# Mutating a nanobody against a DOMON-like protein

The starting design is a 124-residue nanobody with no reliably predicted way of sitting on its target, a DOMON-like domain-containing protein from Synechococcales. All structures and binding effects here are computed, not measured.

Target sequence: MGRHPVMVRQVCPLIPFDHAQCPAVFATAEFVWTEDAALELSFSLGPKLAESCVDGLLFNSTKEENTSQRQDNLWKHTCFEAFLARPGDEGYWEVNIAPNGDWNLYQFSSYRTGGMAEPLAEPPEVHFSFERVGCRCTIQIPLQPWWPHAEIPEIALSMVLEDRSKCLSYWALSHPADKPDFHDRRGFLRW

Starting nanobody: QVQLVESGGGMVQPGGSLRLSCAASGFTFSRAIMAWVRRAPGKGPEWVSTIGSIANTPYYADSVKGRFTISRDNAKNTLYLQMNSLKPEDTALYYCARAAFRIIYPTLEGLKYWGQGTQVTVSS

A model of the two together, with the target as the first chain:
Amino acid sequence: MGRHPVMVRQVCPLIPFDHAQCPAVFATAEFVWTEDAALELSFSLGPKLAESCVDGLLFNSTKEENTSQRQDNLWKHTCFEAFLARPGDEGYWEVNIAPNGDWNLYQFSSYRTGGMAEPLAEPPEVHFSFERVGCRCTIQIPLQPWWPHAEIPEIALSMVLEDRSKCLSYWALSHPADKPDFHDRRGFLRW
Amino acid sequence: QVQLVESGGGMVQPGGSLRLSCAASGFTFSRAIMAWVRRAPGKGPEWVSTIGSIANTPYYADSVKGRFTISRDNAKNTLYLQMNSLKPEDTALYYCARAAFRIIYPTLEGLKYWGQGTQVTVSS
């Protein structure tokens, strides 16, 4: 049986909800959709200023040797996120990935309804690295068996950044609501 | 019990090629992140390459990019390293290793299970 990939590669800027009170970074996200058993994501931070801007951020990337654990509340710290929905369905999944590889995957039946850990989720593979003046997080997310369709998802990409003052900033493709709300379906890319 | 057995080392002239193999047992190989590490004479260990388990994504140290190719055969529980354009500085004991975590670093971090190694010697 041959593979018939519908390959979508999308590189998107992530914008802060509050431009006046956020770290001085450029943030981008990339996703690659193939008909393989995995979704590929890449999140990058680079400086707006000539100096390294990630020094003022907390990544928790060296905390414990035995990381890559399934954890709740990852969004309380620096966290990379993706939301996946089938076209026409109210339900969706939320993926949370910390720089140390801790993760979770939640299933929602409709806007913020349910939010239960997806029992069929398998752990992602995470590659987090500091670059000379920024950082990159590359993530491979296994789709089977919880995403059984070859259908391209409606997708949102976002991140939470925690600074040294323990303040959080919220970054997404767009901010349709008057509060930070990554679950707002209006912020999903459609195909 | 995790077992990793390397083979395929030997002596080769500069510019030559070798293919290393690592036979794995005692764990679900197809789900494991696998790596190659080397130890040159008189030096500490150096990460060479890692291959993921989900999409078989390869990662390489800068010193070997473009010359070495990591691959795996999950049906045979075998990890490979194709080494081309070998240089004298590639002379080392090469180890197969398995990661304990689902995070990939371009370092030795998280590589807890190592084989005995296979010697590669590149000299005129």
């Amino acid at each position: 049986m041959g593979r018939h990939p519908v390959m979508v590669r999308q590189v998107c800027p992530l914008i802060p909800f509050d431009h006046a009170q956020c770290p001085a970074v450029f943030a981008t996200a990339e996703f690659v959709w193939t008909e393989d058993a995995a979704l590929e994501l890449s999140f990058s931070l680079g400086p707006k200023l000539a100096e390294s801007c990630v020094d003022g951020l907390l990544f928790n990337s060296t905390k414990e040797e035995n990381t890559s654990q399934r954890q709740d509340n990852l969004w309380k710290h620096t966290c990379f996120e993706a939301f996946l929905a089938r076209p026409g369905d109210e339900g969706y999944w939320e993926v949370n990935i910390a720089p140390n590889g801790d993760w979770n995957l939640y299933q929602f039946s409709s806007y913020r309804t349910g939010g239960m850990a997806e029992p069929l989720a398998e752990p992602p593979e995470v590659h987090f690295s500091f670059e000379r003046v920024g950082c990159r997080c590359t993530i491979q997310i296994p789709l089977q068996p919880w995403w059984p369709h070859a259908e391209i998802p409606e997708i949102a990409l976002s991140m939470v950044l925690e600074d040294r003052s323990k303040c959080l900033s919220y970054w997404a493709l767009s901010h349709p609501a008057d509060k930070p709300d990554f679950h707002d379906r209006r912020g999903f890319l459609r195909w | 019990q995790v077992q990793l057995v390397e083979s395929g080392g030997g002596m080769v002239q500069p510019g030559g090629s070798l293919r290393l193999s690592c036979a794995a047992s005692g764990f679900t190989f197809s789900r494991a992140i696998m790596a190659w590490v080397r130890r040159a004479p008189g030096k500490g260990p150096e990460w060479v390459s890692t291959i993921g388990s989900i999409a078989n994504t390869p990662y390489y140290a800068d010193s070997v990019k473009g010359r070495f190719t990591i691959s795996r055969d999950n049906a045979k529980n075998t990890l490979y390293l194709q080494m081309n354009s070998l240089k004298p500085e590639d002379t080392a004991l090469y180890y197969c290793a398995r990661a304990a975590f689902r995070i990939i670093y371009p370092t030795l971090e998280g590589l807890k299970y190592w084989g005995q190694g296979t010697q590669v010697t590149v000299s005129s």

Numbering runs sequentially along each chain rather than following an antibody scheme. CDR1, CDR2 and CDR3 are the nanobody's binding loops.

## Design 1: Ile33Leu + Arg102Leu

Consider Ile33Leu + Arg102Leu: predicted affinity falls relative to the start. The pair reshapes a CDR1 side chain and removes a CDR3 charge, but neither version settles into a dependable pose, so contacts cannot explain the loss.

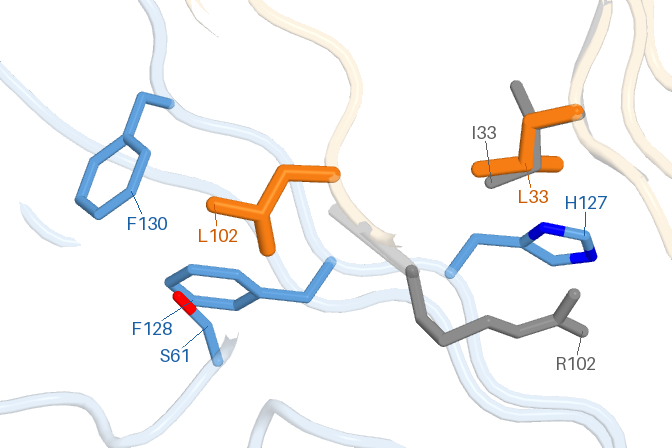
Ile33Leu + Arg102Leu near target Ser61, His127, Phe128 and Phe130, with the old binder overlaid on the new pose, old side chains gray, new ones orange and target residues blue. Only one of the repeated predictions is pictured each time, with dashes for its possible hydrogen bonds; the text follows the consensus of the predictions, so the two can differ.

## Design 2: Ile54Leu

What Ile54Leu does to predicted binding is weaken it. This CDR2 side chain stays hydrophobic and only moves its branch point, and the binder's placement remains uncertain.

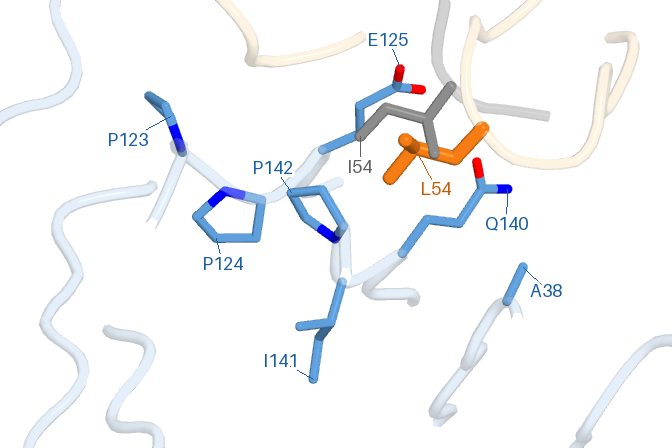
Ile54Leu with target residues including Pro124, Glu125, Gln140 and Pro142.

## Design 3: Arg102Gly

Arg102Gly is expected to weaken the complex. Glycine removes the side chain and may make CDR3 floppier, though there is no trustworthy pose to check this against.

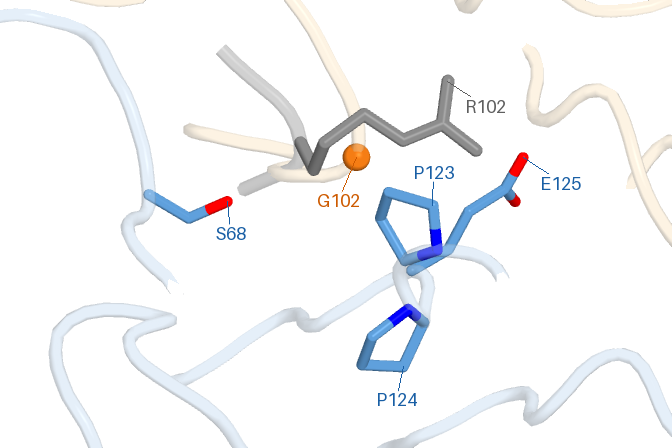
Arg102Gly with target Ser68, Pro123, Pro124 and Glu125.

## Design 4: Ile54Val

With Ile54Val, computed affinity is lower than at the start. Valine keeps isoleucine's branching but is one carbon smaller. Where it sits is unresolved.

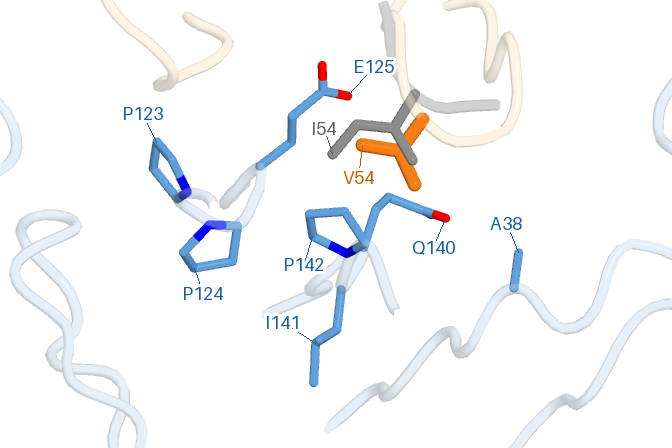
Ile54Val with target residues including Ala38, Glu125, Gln140 and Pro142.

## Design 5: Ser53His + Ile103Val

The effect of Ser53His + Ile103Val is to weaken modelled binding. CDR2 gains a ring while CDR3 loses a carbon, and either could be responsible. The pose is still undefined.

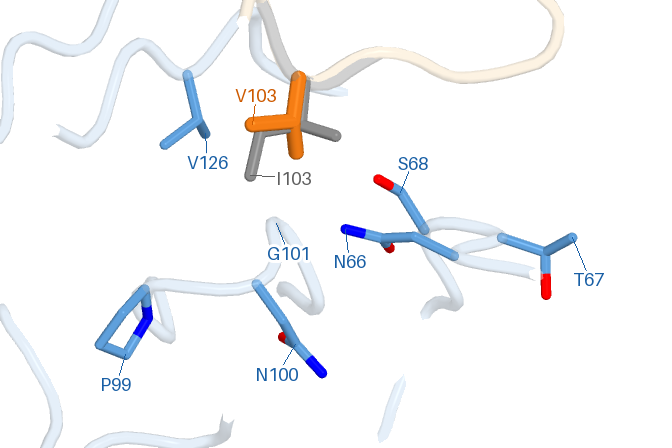
Ile103Val with target residues including Thr67, Asn100 and Val126.

## Design 6: Ser53Val + Arg102Lys

Ser53Val + Arg102Lys is expected to loosen the complex. Position 53 loses its hydroxyl, while position 102 keeps its positive charge on a different group. No contacts are certain enough to supply a reason.

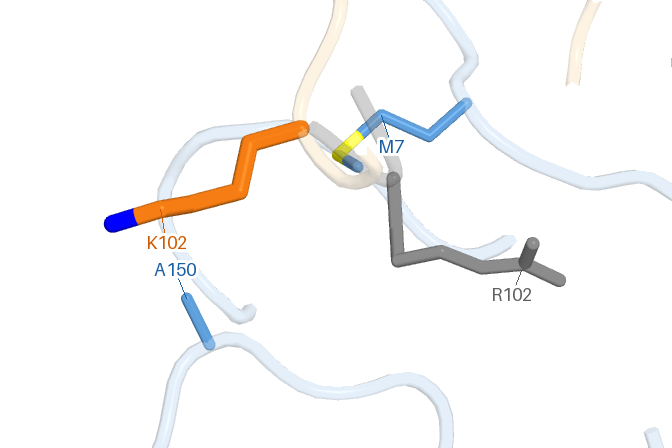
Arg102Lys near target Met7 and Ala150, with the old binder overlaid on the new pose.

## Design 7: Arg31Leu + Arg102Gln

Consider Arg31Leu + Arg102Gln, which lowers predicted affinity. CDR1 and CDR3 each give up a positive charge, and the nanobody still finds no clear seat.

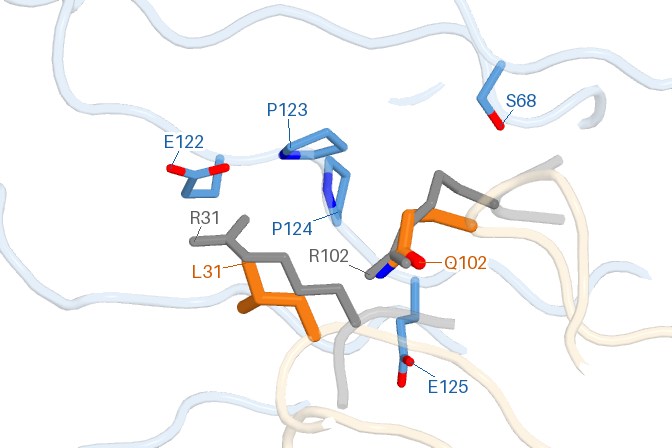
Arg31Leu + Arg102Gln with target residues including Ser68, Glu122 and Glu125.

## Design 8: Arg102Leu + Pro106Lys

What Arg102Leu + Pro106Lys does to computed binding is weaken it. The pair moves a positive charge along CDR3 and removes a rigid proline, again without an interpretable pose. The start remains the best design so far.

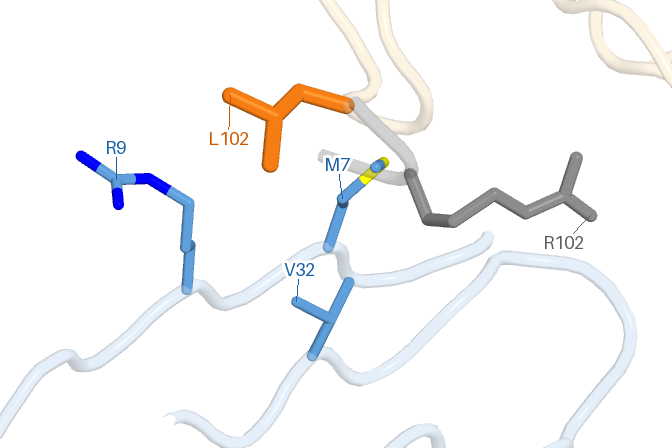
Arg102Leu near target Met7, Arg9 and Val32, with the old binder overlaid on the new pose.

## Design 9: Ala55Leu + Ile103Val

Ala55Leu + Ile103Val is expected to strengthen the complex greatly, and a well-defined pose appears. In CDR2, Leu55 rests against target Ala38 and Gln140, and its backbone hydrogen-bonds to that glutamine. In CDR3, Val103 nestles against target Asn100 and Val126.

Leucine reaches farther than alanine and plausibly anchors CDR2 by covering more of the target's strands. Still, neither mutation is tested alone, so the credit belongs to the pair. Both are carried forward.

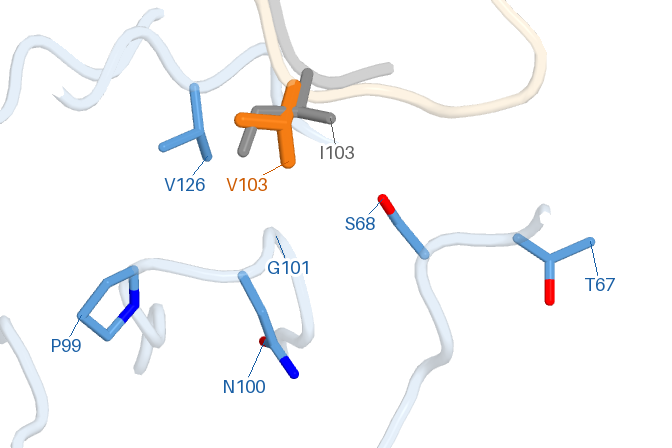
Ile103Val with target residues including Pro99, Asn100, Gly101 and Val126.

## Design 10: Ser53Ala

With Ser53Ala, predicted affinity is about level with the best design so far. Ser53 hydrogen-bonds to target Glu125 through both backbone and side chain, and alanine keeps only the backbone bond.

Binder Arg102 also stops leaning on that glutamate, while binder Ile54 gains a backbone hydrogen bond to it, which may offset the losses. Serine stays.

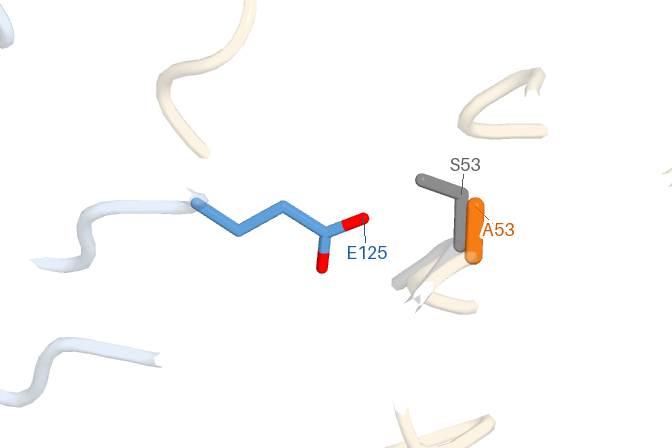
Ser53Ala with target Glu125.

## Design 11: Ile54Trp

The effect of Ile54Trp is to weaken predicted binding sharply. Ile54 fits among target Pro124, Glu125, Gln140 and Pro142, whereas with tryptophan the binder no longer has a reliable pose. The double ring is probably too bulky for this spot, and isoleucine is kept.

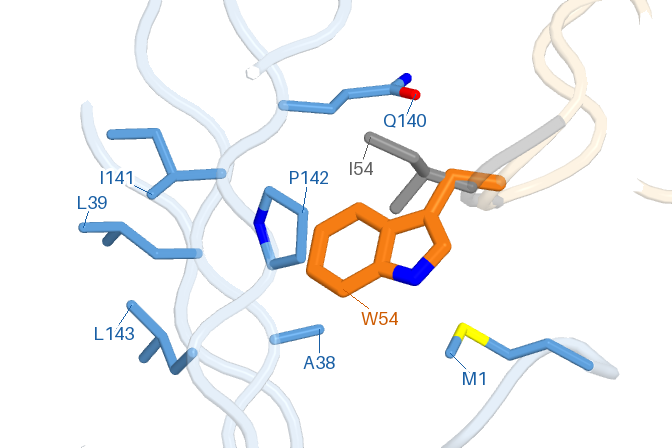
Ile54Trp with target residues including Ala38, Gln140 and Pro142.

## Design 12: Pro106Glu

Pro106Glu is expected to strengthen the complex. Proline makes no lasting contact with the target, but glutamate lies against target His127 and hydrogen-bonds to it. Meanwhile, binder Arg102 trades its packing against target Glu125 for a hydrogen bond to the backbone of target Pro124.

The likely benefit is a hydrogen-bond acceptor long enough to reach the target, although freeing the backbone from proline may also help. Glu106 joins the best design so far.

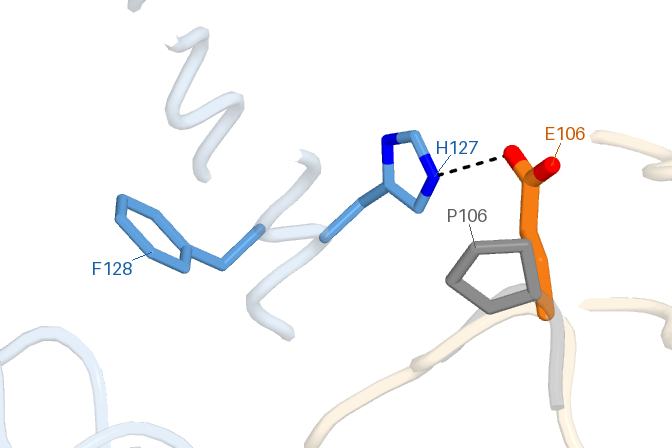
Pro106Glu with target His127 and Phe128.

## Design 13: Phe101Asn + Arg102Tyr

Consider Phe101Asn + Arg102Tyr: modelled affinity rises, and the pose shifts. Previously, Phe101 rests on target Thr67, while Arg102 contacts target Ser68, Pro123 and Pro124, forms a salt bridge with Glu125 and pairs backbones with Val126.

Now Asn101 takes over that backbone pairing and hydrogen-bonds to target Ser68 and the backbones of target Gly101 and Pro124. Tyr102 lies across target Thr67, Asn100, Gly101 and Val126.

The loop appears to slide by one residue. Binder Val103 swaps its packing on target Val126 for backbone bonds to Val126 and Phe128, and binder Ile104 loses its backbone bond to Val126. Farther away, binder Ile33 meets target His127, and binder Ile54 leaves target Pro124. This alignment may suit the target strand well enough to outweigh the lost salt bridge. Both mutations are carried forward, with shared credit.

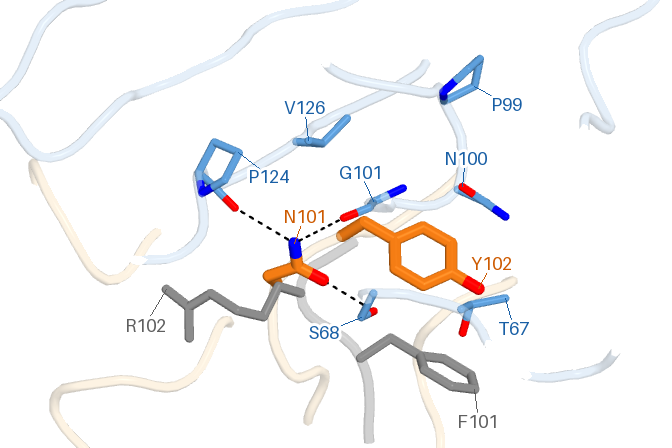
Phe101Asn + Arg102Tyr with target residues including Thr67, Ser68, Asn100 and Val126.

## Design 14: Asn101Ile + Tyr102Leu

What Asn101Ile + Tyr102Leu does to predicted binding is weaken it severely. Asparagine's hydrogen bonds disappear, and Ile101 only grazes target Asn66, Thr67 and Ser68. Leu102 gives up tyrosine's broad packing, instead touching target Pro123 and bonding through its backbone to target Ser68 and Val126.

The loop seems to slip back. Binder Ile104 again pairs with target Val126, binder Val103 loses both backbone bonds, and binder Ile33 leaves target His127. Two aliphatic side chains probably cannot replace a polar network and an aromatic ring, so Asn101 and Tyr102 stay.

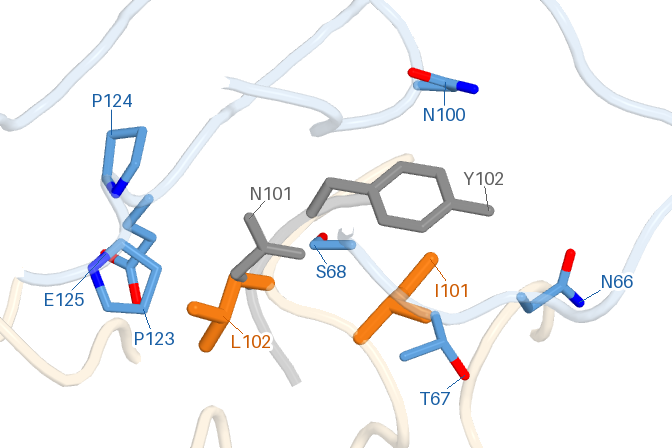
Asn101Ile + Tyr102Leu with target residues including Asn66, Thr67, Ser68 and Pro123.

## Design 15: Thr57Lys

Thr57Lys is expected to leave the complex about as stable as before. In CDR2, threonine's hydrogen bond to target Gln140 gives way to a salt bridge from lysine to target Glu40. This looks like an even trade of polar contacts, and threonine is retained.

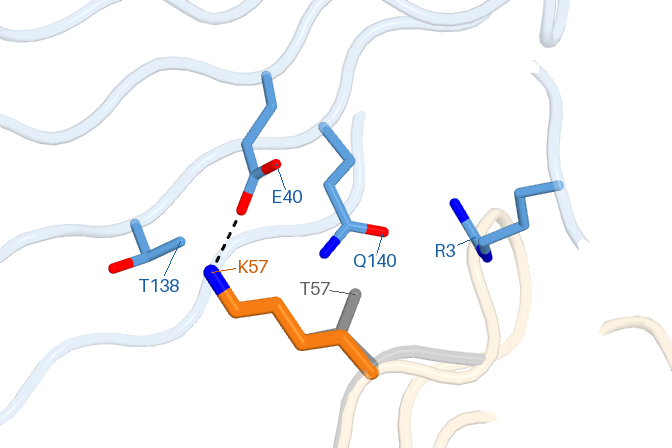
Thr57Lys with target Arg3, Glu40, Thr138 and Gln140.

## The resulting nanobody

Design 13 is the best overall, with far stronger predicted binding than the start and a well-defined modelled interface. It carries Ala55Leu + Phe101Asn + Arg102Tyr + Ile103Val + Pro106Glu.

Final sequence: QVQLVESGGGMVQPGGSLRLSCAASGFTFSRAIMAWVRRAPGKGPEWVSTIGSILNTPYYADSVKGRFTISRDNAKNTLYLQMNSLKPEDTALYYCARAANYVIYETLEGLKYWGQGTQVTVSS

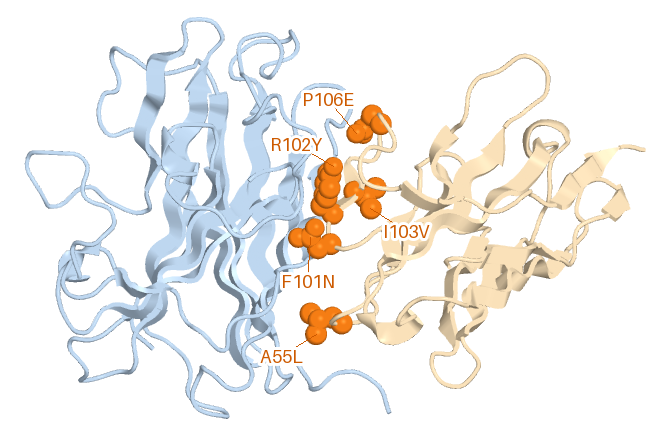
The whole final complex, with the target pale blue, the binder pale orange and side chains that differ from the start as orange spheres.

## What this target wants from a binder

The predictions favor a CDR3 that runs along a target strand, with the backbones of binder residues 101, 103 and 105 pairing with target Val126 and Phe128. That arrangement goes with a small polar side chain at 101, an aromatic one at 102 and a compact hydrophobic one at 103. Binder Ile104 covers target Phe128 and Phe130, while binder Ile33, Tyr59 and Tyr105 gather around target His127. Position 106 favors a hydrogen-bonding glutamate, which in the final pose reaches target Ser129 and Phe130.

In CDR2, the predictions favor medium-sized hydrophobic residues, Ile54 and Leu55, around target Gln140. In CDR1, Arg31 adds a salt bridge to target Glu122. There is some freedom at binder positions 53 and 57, where alanine and lysine respectively make little predicted difference.

The changes to avoid, going by the predictions, are a bulky ring at 54 and a pair of aliphatic side chains at 101 and 102. Position 54 deserves particular care, since even leucine and valine lower computed affinity in the starting design.